# Editing a nanobody against a mannose-6-phosphate isomerase domain protein

The target was a mannose-6-phosphate isomerase type II C-terminal domain-containing protein from the Terrabacteria group: MNMYKNSQQETVERPWGNYTVLHQDAGYKVKIIEVNPGSKLSLQLHHKRSEHWVVLSGEAKITRDEEIFVLKPQESIDIPKEAKHRLENPTKVPLSIIEIQNGDYLEEDDIVRFDDIYGRTNS

The starting binder was a 113-residue nanobody: QVQLQESGGGLVQPGGSLRLSCAASGTIFILAAFGWYRQAPGKERELVASISITGRTNYAESVEGRFTISRDNVKNTLYLQMNSLKPEDTAMYYCRDYATLSWGQGTQVTVSS

The two are predicted to dock like this:
Amino acid sequence: MNMYKNSQQETVERPWGNYTVLHQDAGYKVKIIEVNPGSKLSLQLHHKRSEHWVVLSGEAKITRDEEIFVLKPQESIDIPKEAKHRLENPTKVPLSIIEIQNGDYLEEDDIVRFDDIYGRTNS
Amino acid sequence: QVQLQESGGGLVQPGGSLRLSCAASGTIFILAAFGWYRQAPGKERELVASISITGRTNYAESVEGRFTISRDNVKNTLYLQMNSLKPEDTAMYYCRDYATLSWGQGTQVTVSS
């Protein structure tokens, strides 16, 4: 695998970290998501896509609907369509995951957020 | 088993340069992000620089512009090029593999006149 070819792909910066689309085609999109220490994404769901997450580096705290999972490198989880989910990095090291999206509509506007990403969840 | 072996530390005068290496084995190097950390006597271990799976780098403010982290995916080796060294850079330097959360044994860097 030739990692320097991936450096030409667009990385999108976010307050919690970044993501990079590695590949996409009809019906699927593959991203690397990197989450800064102590950061988390919003609690969200998608109507038209499912997701599969594989932890590559670090440890992930994952909310899926009413369940919380702690995943280590090489562990994975499915996120069905309509499932509420959140990816968090509660640790002091960077978290990296691969996200595989599947569905007929994979644009970034297919999202329902249940909290402000940086207005913090009121738990 | 993951093994991380640092080398390249030593004694250097202020303004000098050193290049640290971290040879990694027992891990899938290209699927891991890495970091260099340092710990001065009596202080907490702190992040100096990190490099992601895709090659993105981040630096502590105190070293930005002076240090460069890089990776050689053919040799499975992580590097830290340290330029314009200052006495406050004196510390034990460690590499860390974020895929296994393992630490190296460390290499001492001493900057003194």
């Amino acid at each position: 695998m030739n990692m320097y070819k991936n450096s030409q792909q667009e990385t999108v910066e976010r307050p919690w970290g970044n993501y990079t689309v590695l590949h996409q085609d009809a019906g699927y999109k593959v991203k690397i998501i990197e989450v800064n220490p102590g950061s988390k994404l919003s609690l969200q769901l998608h109507h038209k896509r499912s997701e599969h997450w594989v932890v590559l580096s670090g440890e992930a705290k994952i909310t899926r609907d009413e369940e919380i999972f702690v995943l280590k490198p090489q562990e994975s989880i499915d996120i069905p369509k309509e499932a509420k989910h959140r990816l968090e990095n509660p640790t002091k090291v960077p978290l990296s995951i691969i996200e595989i999206q599947n569905g007929d509509y994979l644009e970034e506007d297919d999202i329902v957020r249940f909290d402000d990403i940086y207005g913090r969840t009121n738990s | 088993q993951v093994q991380l072996q640092e080398s390249g530390g030593g004694l250097v005068q202020p303004g000098g340069s050193l290049r640290l290496s971290c040879a990694a084995s027992g891990t899938i190097f290209i699927l891991a992000a890495f970091g260099w950390y340092r710990q001065a006597p009596g202080k907490e271990r702190e992040l100096v620089a990190s490099i992601s799976i895709t090659g993105r780098t981040n630096y502590a403010e105190s070293v930005e512009g002076r240090f460069t982290i890089s990776r050689d995916n053919v040799k499975n080796t992580l590097y830290l090029q340290m330029n314009s060294l200052k006495p406050e850079d004196t510390a034990m330097y460690y590499c860390r593999d974020y895929a296994t959360l393992s630490w190296g044994q460390g290499t001492q860097v001493t900057v003194s006149s």

The site comprised target strand residues, including I32, E34, L56, S57 and S96, and loop residues, including E13, N36, P37, G58, V93 and P94. All three binder loops, CDR1 to CDR3, contacted it. Numbering is sequential along each chain and follows no antibody scheme.

No binder here was made or tested; all structures and outcomes were computed. Each variant was built on and compared with the best design so far, called the template.

## I30P+Y98K

Binder I30 in CDR1 rested against target M3. Binder Y98 in CDR3 lay on target V93 and P94 and shared a backbone hydrogen bond with G58. Predicted binding by the I30P+Y98K variant trailed that of the template. No reliable pose emerged. Proline may have constrained CDR1, or lysine may have suited the nonpolar patch poorly.

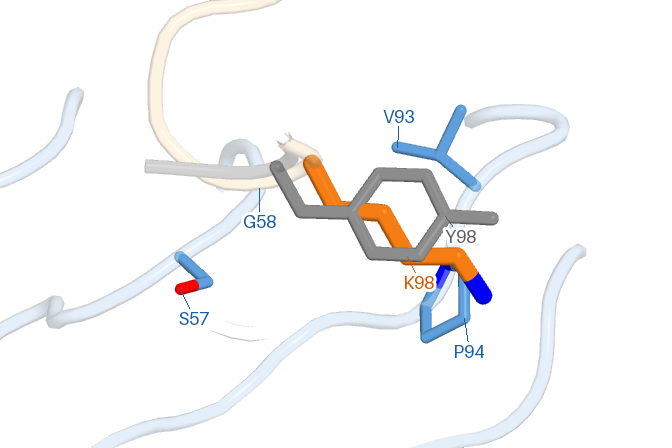
Y98K overlaid on the template's pose near target G58, V93 and P94, with the old side chain gray, the new one orange and target residues blue. In every panel, a dashed line is a polar contact in that particular model; some don't hold up in repeat predictions, and the text doesn't count them.

## A99L

Binder A99 in CDR3 only grazed target L56, S57 and P73. The A99L variant was predicted to engage the target less strongly than the template did. Its placement was uncertain, but leucine may have been too bulky here.

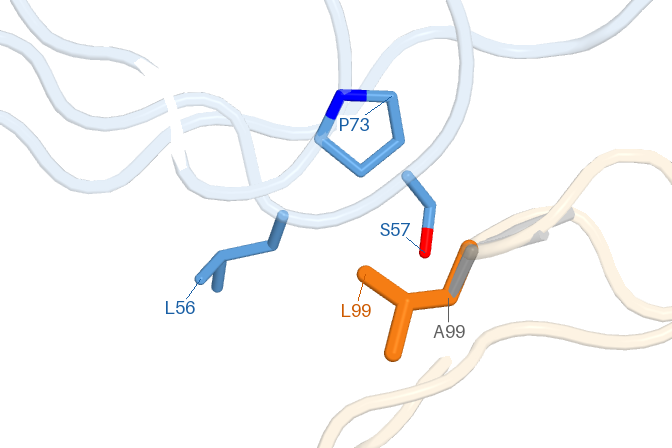
A99L overlaid on the template's pose near target L56, S57 and P73.

## A33H

Binder A33 in CDR1 hydrogen-bonded through its backbone to target S57. When it came to A33H, modelled binding got worse. The complex could not be modelled with confidence; the rigid imidazole ring possibly did not fit.

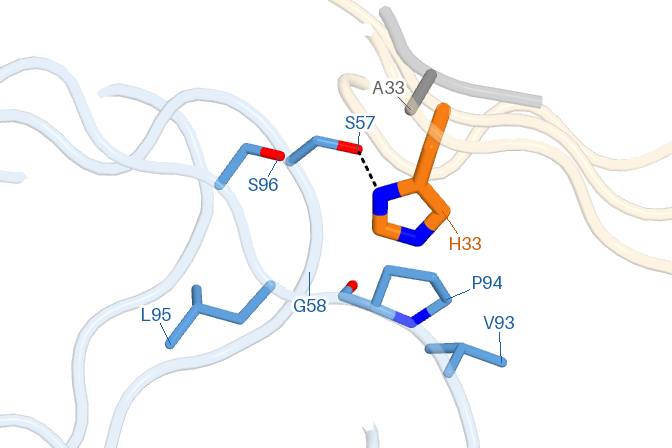
A33H beside target S57, P94 and S96.

## Y98D+L101G

Binder Y98 contacted target G58, V93 and P94, while binder L101, also in CDR3, brushed target E59 and V93. The sequence containing Y98D+L101G was predicted to bind more loosely. It had no dependable pose. Either a carboxylate beside nonpolar residues or the flexibility of glycine could have been responsible.

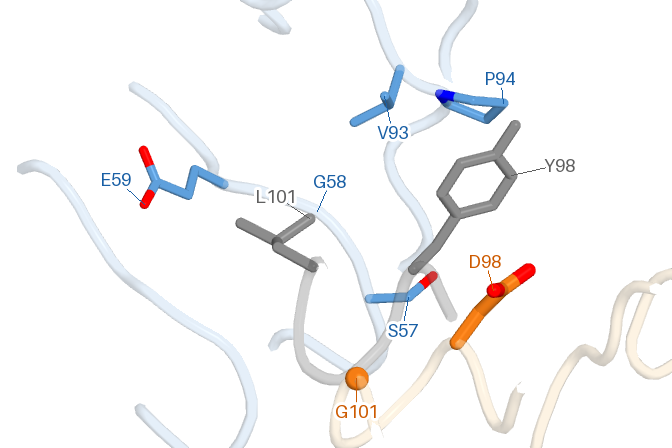
Y98D+L101G near target G58, E59, V93 and P94.

## I30L+Y98D

I30L+Y98D altered binder I30, which touched target M3, and binder Y98, which covered target V93 and P94. The pair hurt predicted binding. The pose was again unresolved. The charged aspartate seemed a likelier cause than the conservative leucine, although neither was tried alone.

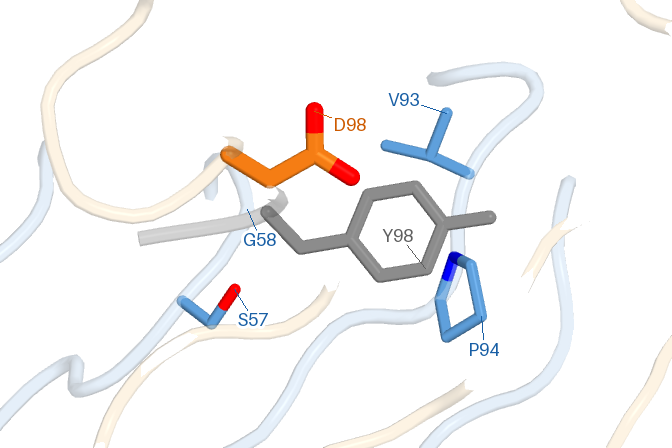
Y98D near target S57, G58, V93 and P94.

## Y98M

Y98M replaced only the binder ring lying on target V93 and P94. With this edit, the models suggested, the binder might well bind just as before. The pose shifted, and methionine kept the backbone bond to target G58 and the V93 contact but left P94. Binder L47 reached target K92 and V93, and binder S52 reached P94, perhaps compensating. An aromatic ring thus appeared dispensable, though the template retained Y98.

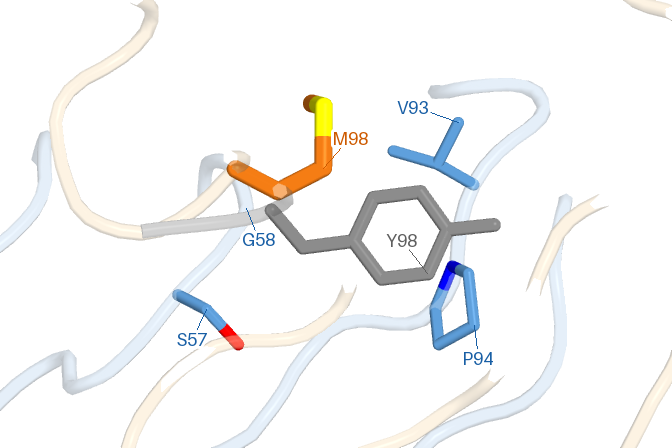
Y98M beside target G58, V93 and P94.

## R96V

Binder R96, at the base of CDR3, made only glancing contact with target V93. Computed binding by the R96V variant fell behind that of the template. No trustworthy pose was obtained, and so slight an original contact did not explain the loss.

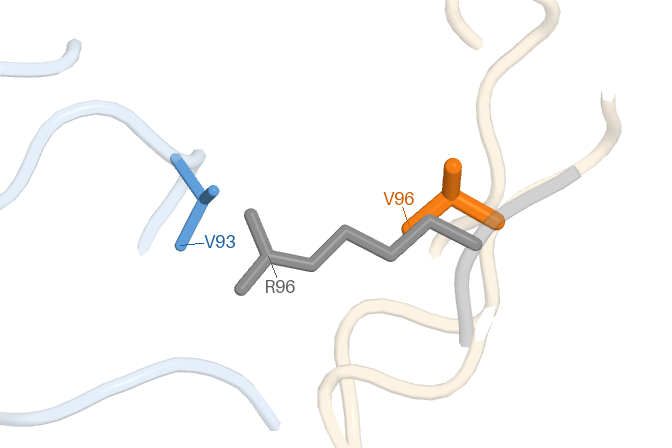
R96V near target V93.

## N58F

Binder N58 in CDR2 had no consistent contact with the target. The N58F variant was predicted to engage the target far more strongly than the template did. Phenylalanine lay against target N36, P37 and P94, and the pose shifted. Binder L47 gained target K92 and V93, while binder S50 gained a P94 contact and binder Y98 lost one. Aromatic rings pack well against prolines, which probably gave CDR2 a new anchor. This variant became the template.

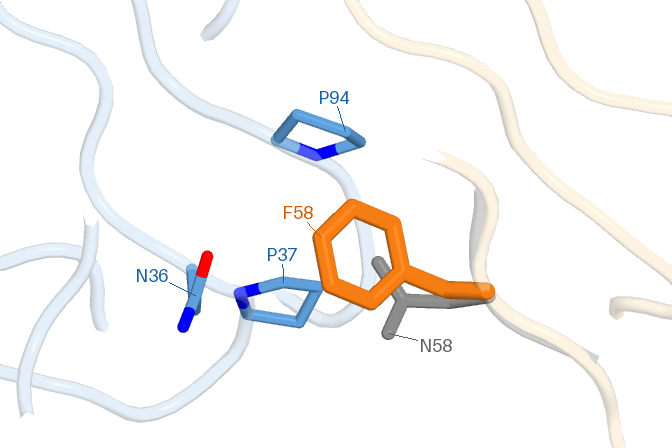
N58F with target N36, P37 and P94, the old binder overlaid on the new pose.

## A33N

Binder A33 offered only its backbone hydrogen bond to target S57. In the case of A33N, predicted binding improved. Asparagine kept that bond, packed against target S57 and P94, and hydrogen-bonded to S96 and the P94 backbone. The backbones of binder Y98 and A99 also bonded to target S57, while binder S50 left P94. The compact amide apparently reached polar partners that alanine could not, in a space unsuited to histidine. The template now carried A33N+N58F.

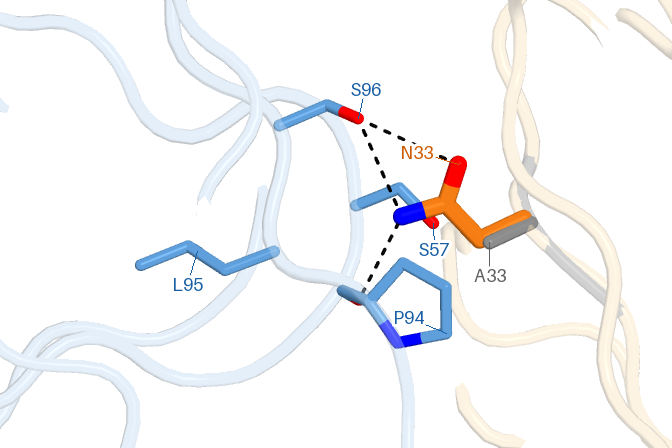
A33N among target S57, P94, L95 and S96.

## I30F+A99S

Binder I30 no longer touched the target steadily, and binder A99 bonded through its backbone to target S57. The sequence containing I30F+A99S bound with about the same predicted tightness. Phenylalanine found no lasting partner and serine preserved the backbone bond, so neither side chain seemed to add anything. The edits were not kept.

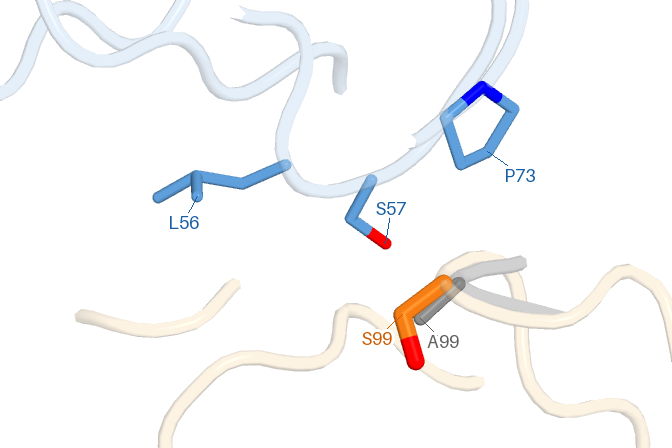
A99S near target L56, S57 and P73.

## I53Q+F58I

I53Q+F58I changed two CDR2 residues: I53, which lay against target I32, L56 and S96, and F58, which covered target N36, P37 and P94. Together the edits greatly hurt predicted binding. Glutamine touched target I32 and E34, isoleucine retained only P37, and binder Y98 lost its backbone bond to target S57. Poorer packing at both patches probably contributed, in unknown shares.

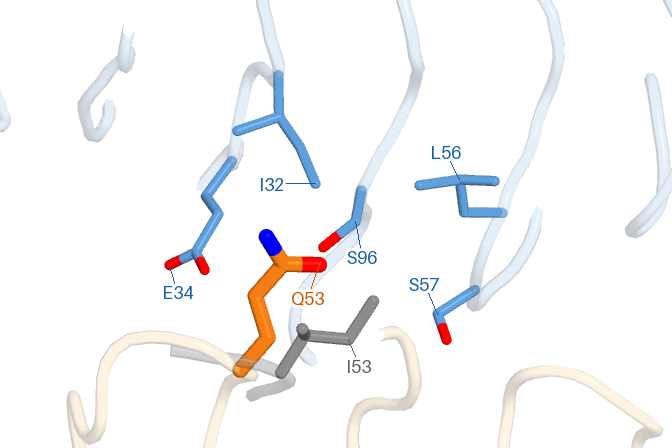
I53Q near target I32, E34, L56 and S96.

## S50E

Binder S50 in CDR2 rested on target V93. With S50E, the binder was expected to bind far less avidly. Glutamate settled on target P94, and binder N33 lost both its packing and its hydrogen bond there. Binder L47 also left target K92, although binder T54 and Y98 gained contacts with target I32 and P94, respectively. The longer, charged side chain may have crowded N33 away from its partner.

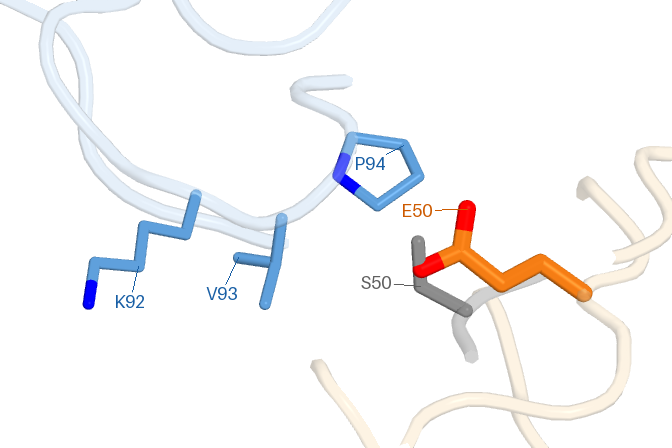
S50E beside target K92, V93 and P94.

## F58W

Binder F58 spanned target N36, P37 and P94. Predicted binding by the F58W variant resembled that of the template. Tryptophan covered the same residues, while binder I53 lost touch with target L56 and S96. The patch seemed to accept either ring without rewarding extra size, and F58 stayed.

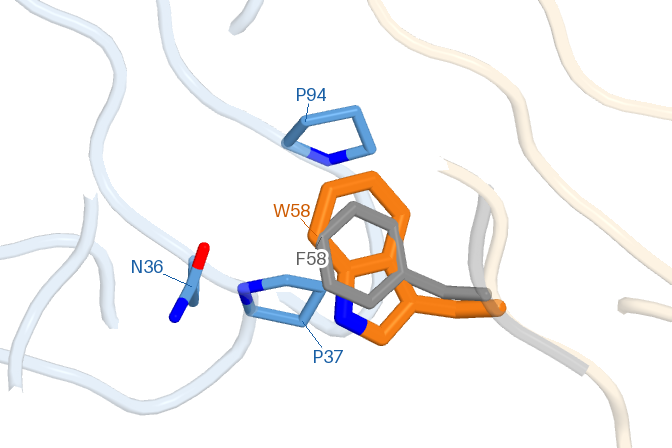
F58W against target N36, P37 and P94.

## S52T+R56K

In CDR2, binder S52 hydrogen-bonded to target E34 and touched P94, while binder R56 formed a salt bridge with target E13 and leaned on N18. The S52T+R56K variant was predicted to engage the target more strongly than the template did. Threonine kept the serine's contacts and added packing against E34. Lysine kept the salt bridge and exchanged N18 for a hydrogen bond to target N36. Binder S50 regained target P94, whereas binder L47 lost target K92 and V93, and binder I53 lost S96. The added methyl group, the new hydrogen bond or both may have helped. Both edits entered the template.

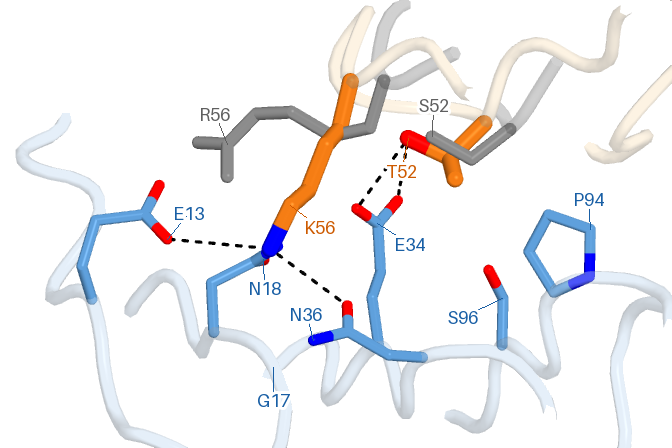
S52T+R56K among target E13, N18, E34, N36 and P94.

## I28L+A32S

In CDR1, binder I28 had no stable target partner, and binder A32 skimmed target S57. For I28L+A32S, modelled binding stayed about where it was. Both positions remained peripheral, which likely explained the tolerance, although binder A99 gained packing against target S57. The template was unchanged.

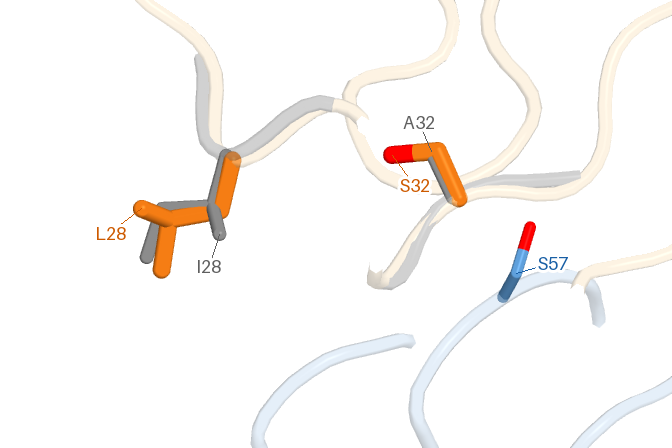
I28L+A32S shown with target S57.

## F58H+Y98R

Binder F58 lay on target N36, P37 and P94, and binder Y98 touched target V93 while bonding to the G58 backbone. The sequence containing F58H+Y98R was predicted to bind far more loosely. No convincing pose was found. Both edits put more polar groups at largely nonpolar contacts, so either could have been at fault.

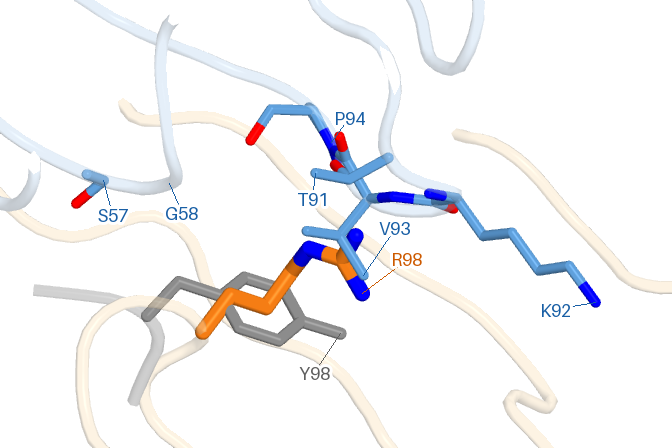
Y98R overlaid on the template's pose near target G58, K92, V93 and P94.

## T54E+Y98S

T54E+Y98S altered binder T54 in CDR2, which packed against target I32 and E34 and hydrogen-bonded to E34 through both backbone and side chain. It also removed the binder Y98 ring from target V93. The combination severely hurt predicted binding. The pose was indeterminate. Repulsion between the new glutamate and target E34 was plausible, as was lost packing at binder position 98.

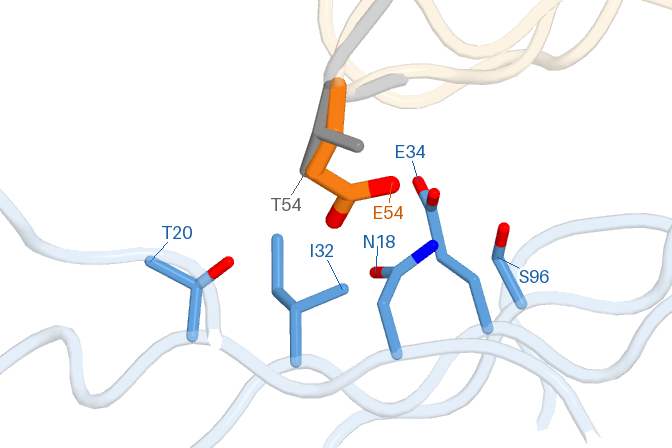
T54E overlaid on the template's pose near target T20, I32 and E34.

## N33A

N33A restored alanine where binder N33 hydrogen-bonded to target S57, S96 and the P94 backbone. With this edit, the binder was expected to bind less avidly. Alanine retained only the backbone bond to S57. Renewed packing of binder I53 on target S96 and binder Y98 on target P94 apparently did not compensate, supporting a direct role for the amide.

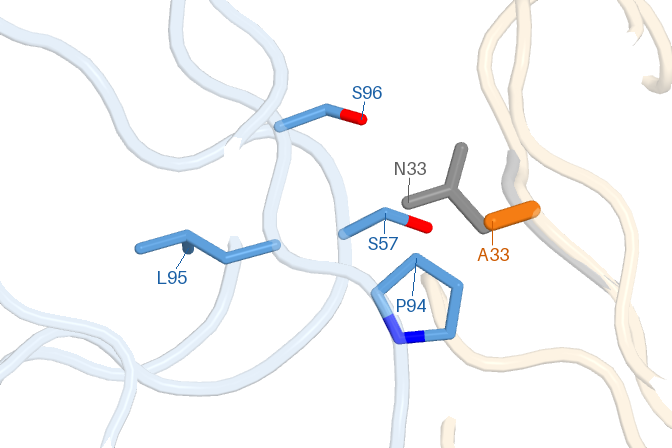
N33A beside target S57, P94 and S96.

## The final design and what the target favored

The best design carried A33N+S52T+R56K+N58F and was predicted to bind far better than the start, with a confidently modelled interface: QVQLQESGGGLVQPGGSLRLSCAASGTIFILANFGWYRQAPGKERELVASITITGKTFYAESVEGRFTISRDNVKNTLYLQMNSLKPEDTAMYYCRDYATLSWGQGTQVTVSS

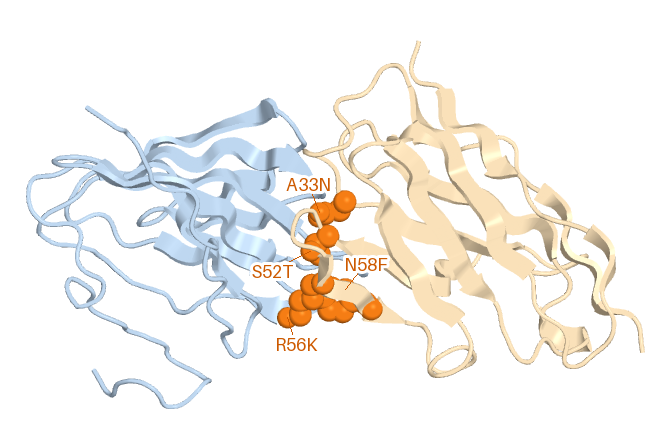
The final complex, with the target pale blue, the binder pale orange and the side chains changed by A33N+S52T+R56K+N58F as orange spheres.

The predictions favored an interface carried mainly by CDR2. The clearest preferences were phenylalanine or tryptophan at binder position 58, over target N36, P37 and P94, and asparagine at CDR1 position 33, bonding to target S96 and the P94 backbone. Paired edits gave less direct support for threonines at binder positions 52 and 54 beside target E34, a hydrophobic residue at 53 against target I32 and L56, and lysine at 56 facing target E13. Binder position 98 accepted tyrosine or methionine against target V93, with its backbone bonded to G58.

The predictions disfavored histidine at binder position 33, glutamate at 50, valine at 96 and leucine at 99. Charged or small polar residues at 98, glutamine at 53, glutamate at 54, and isoleucine or histidine at 58 also looked best avoided, although each was tried only alongside another edit.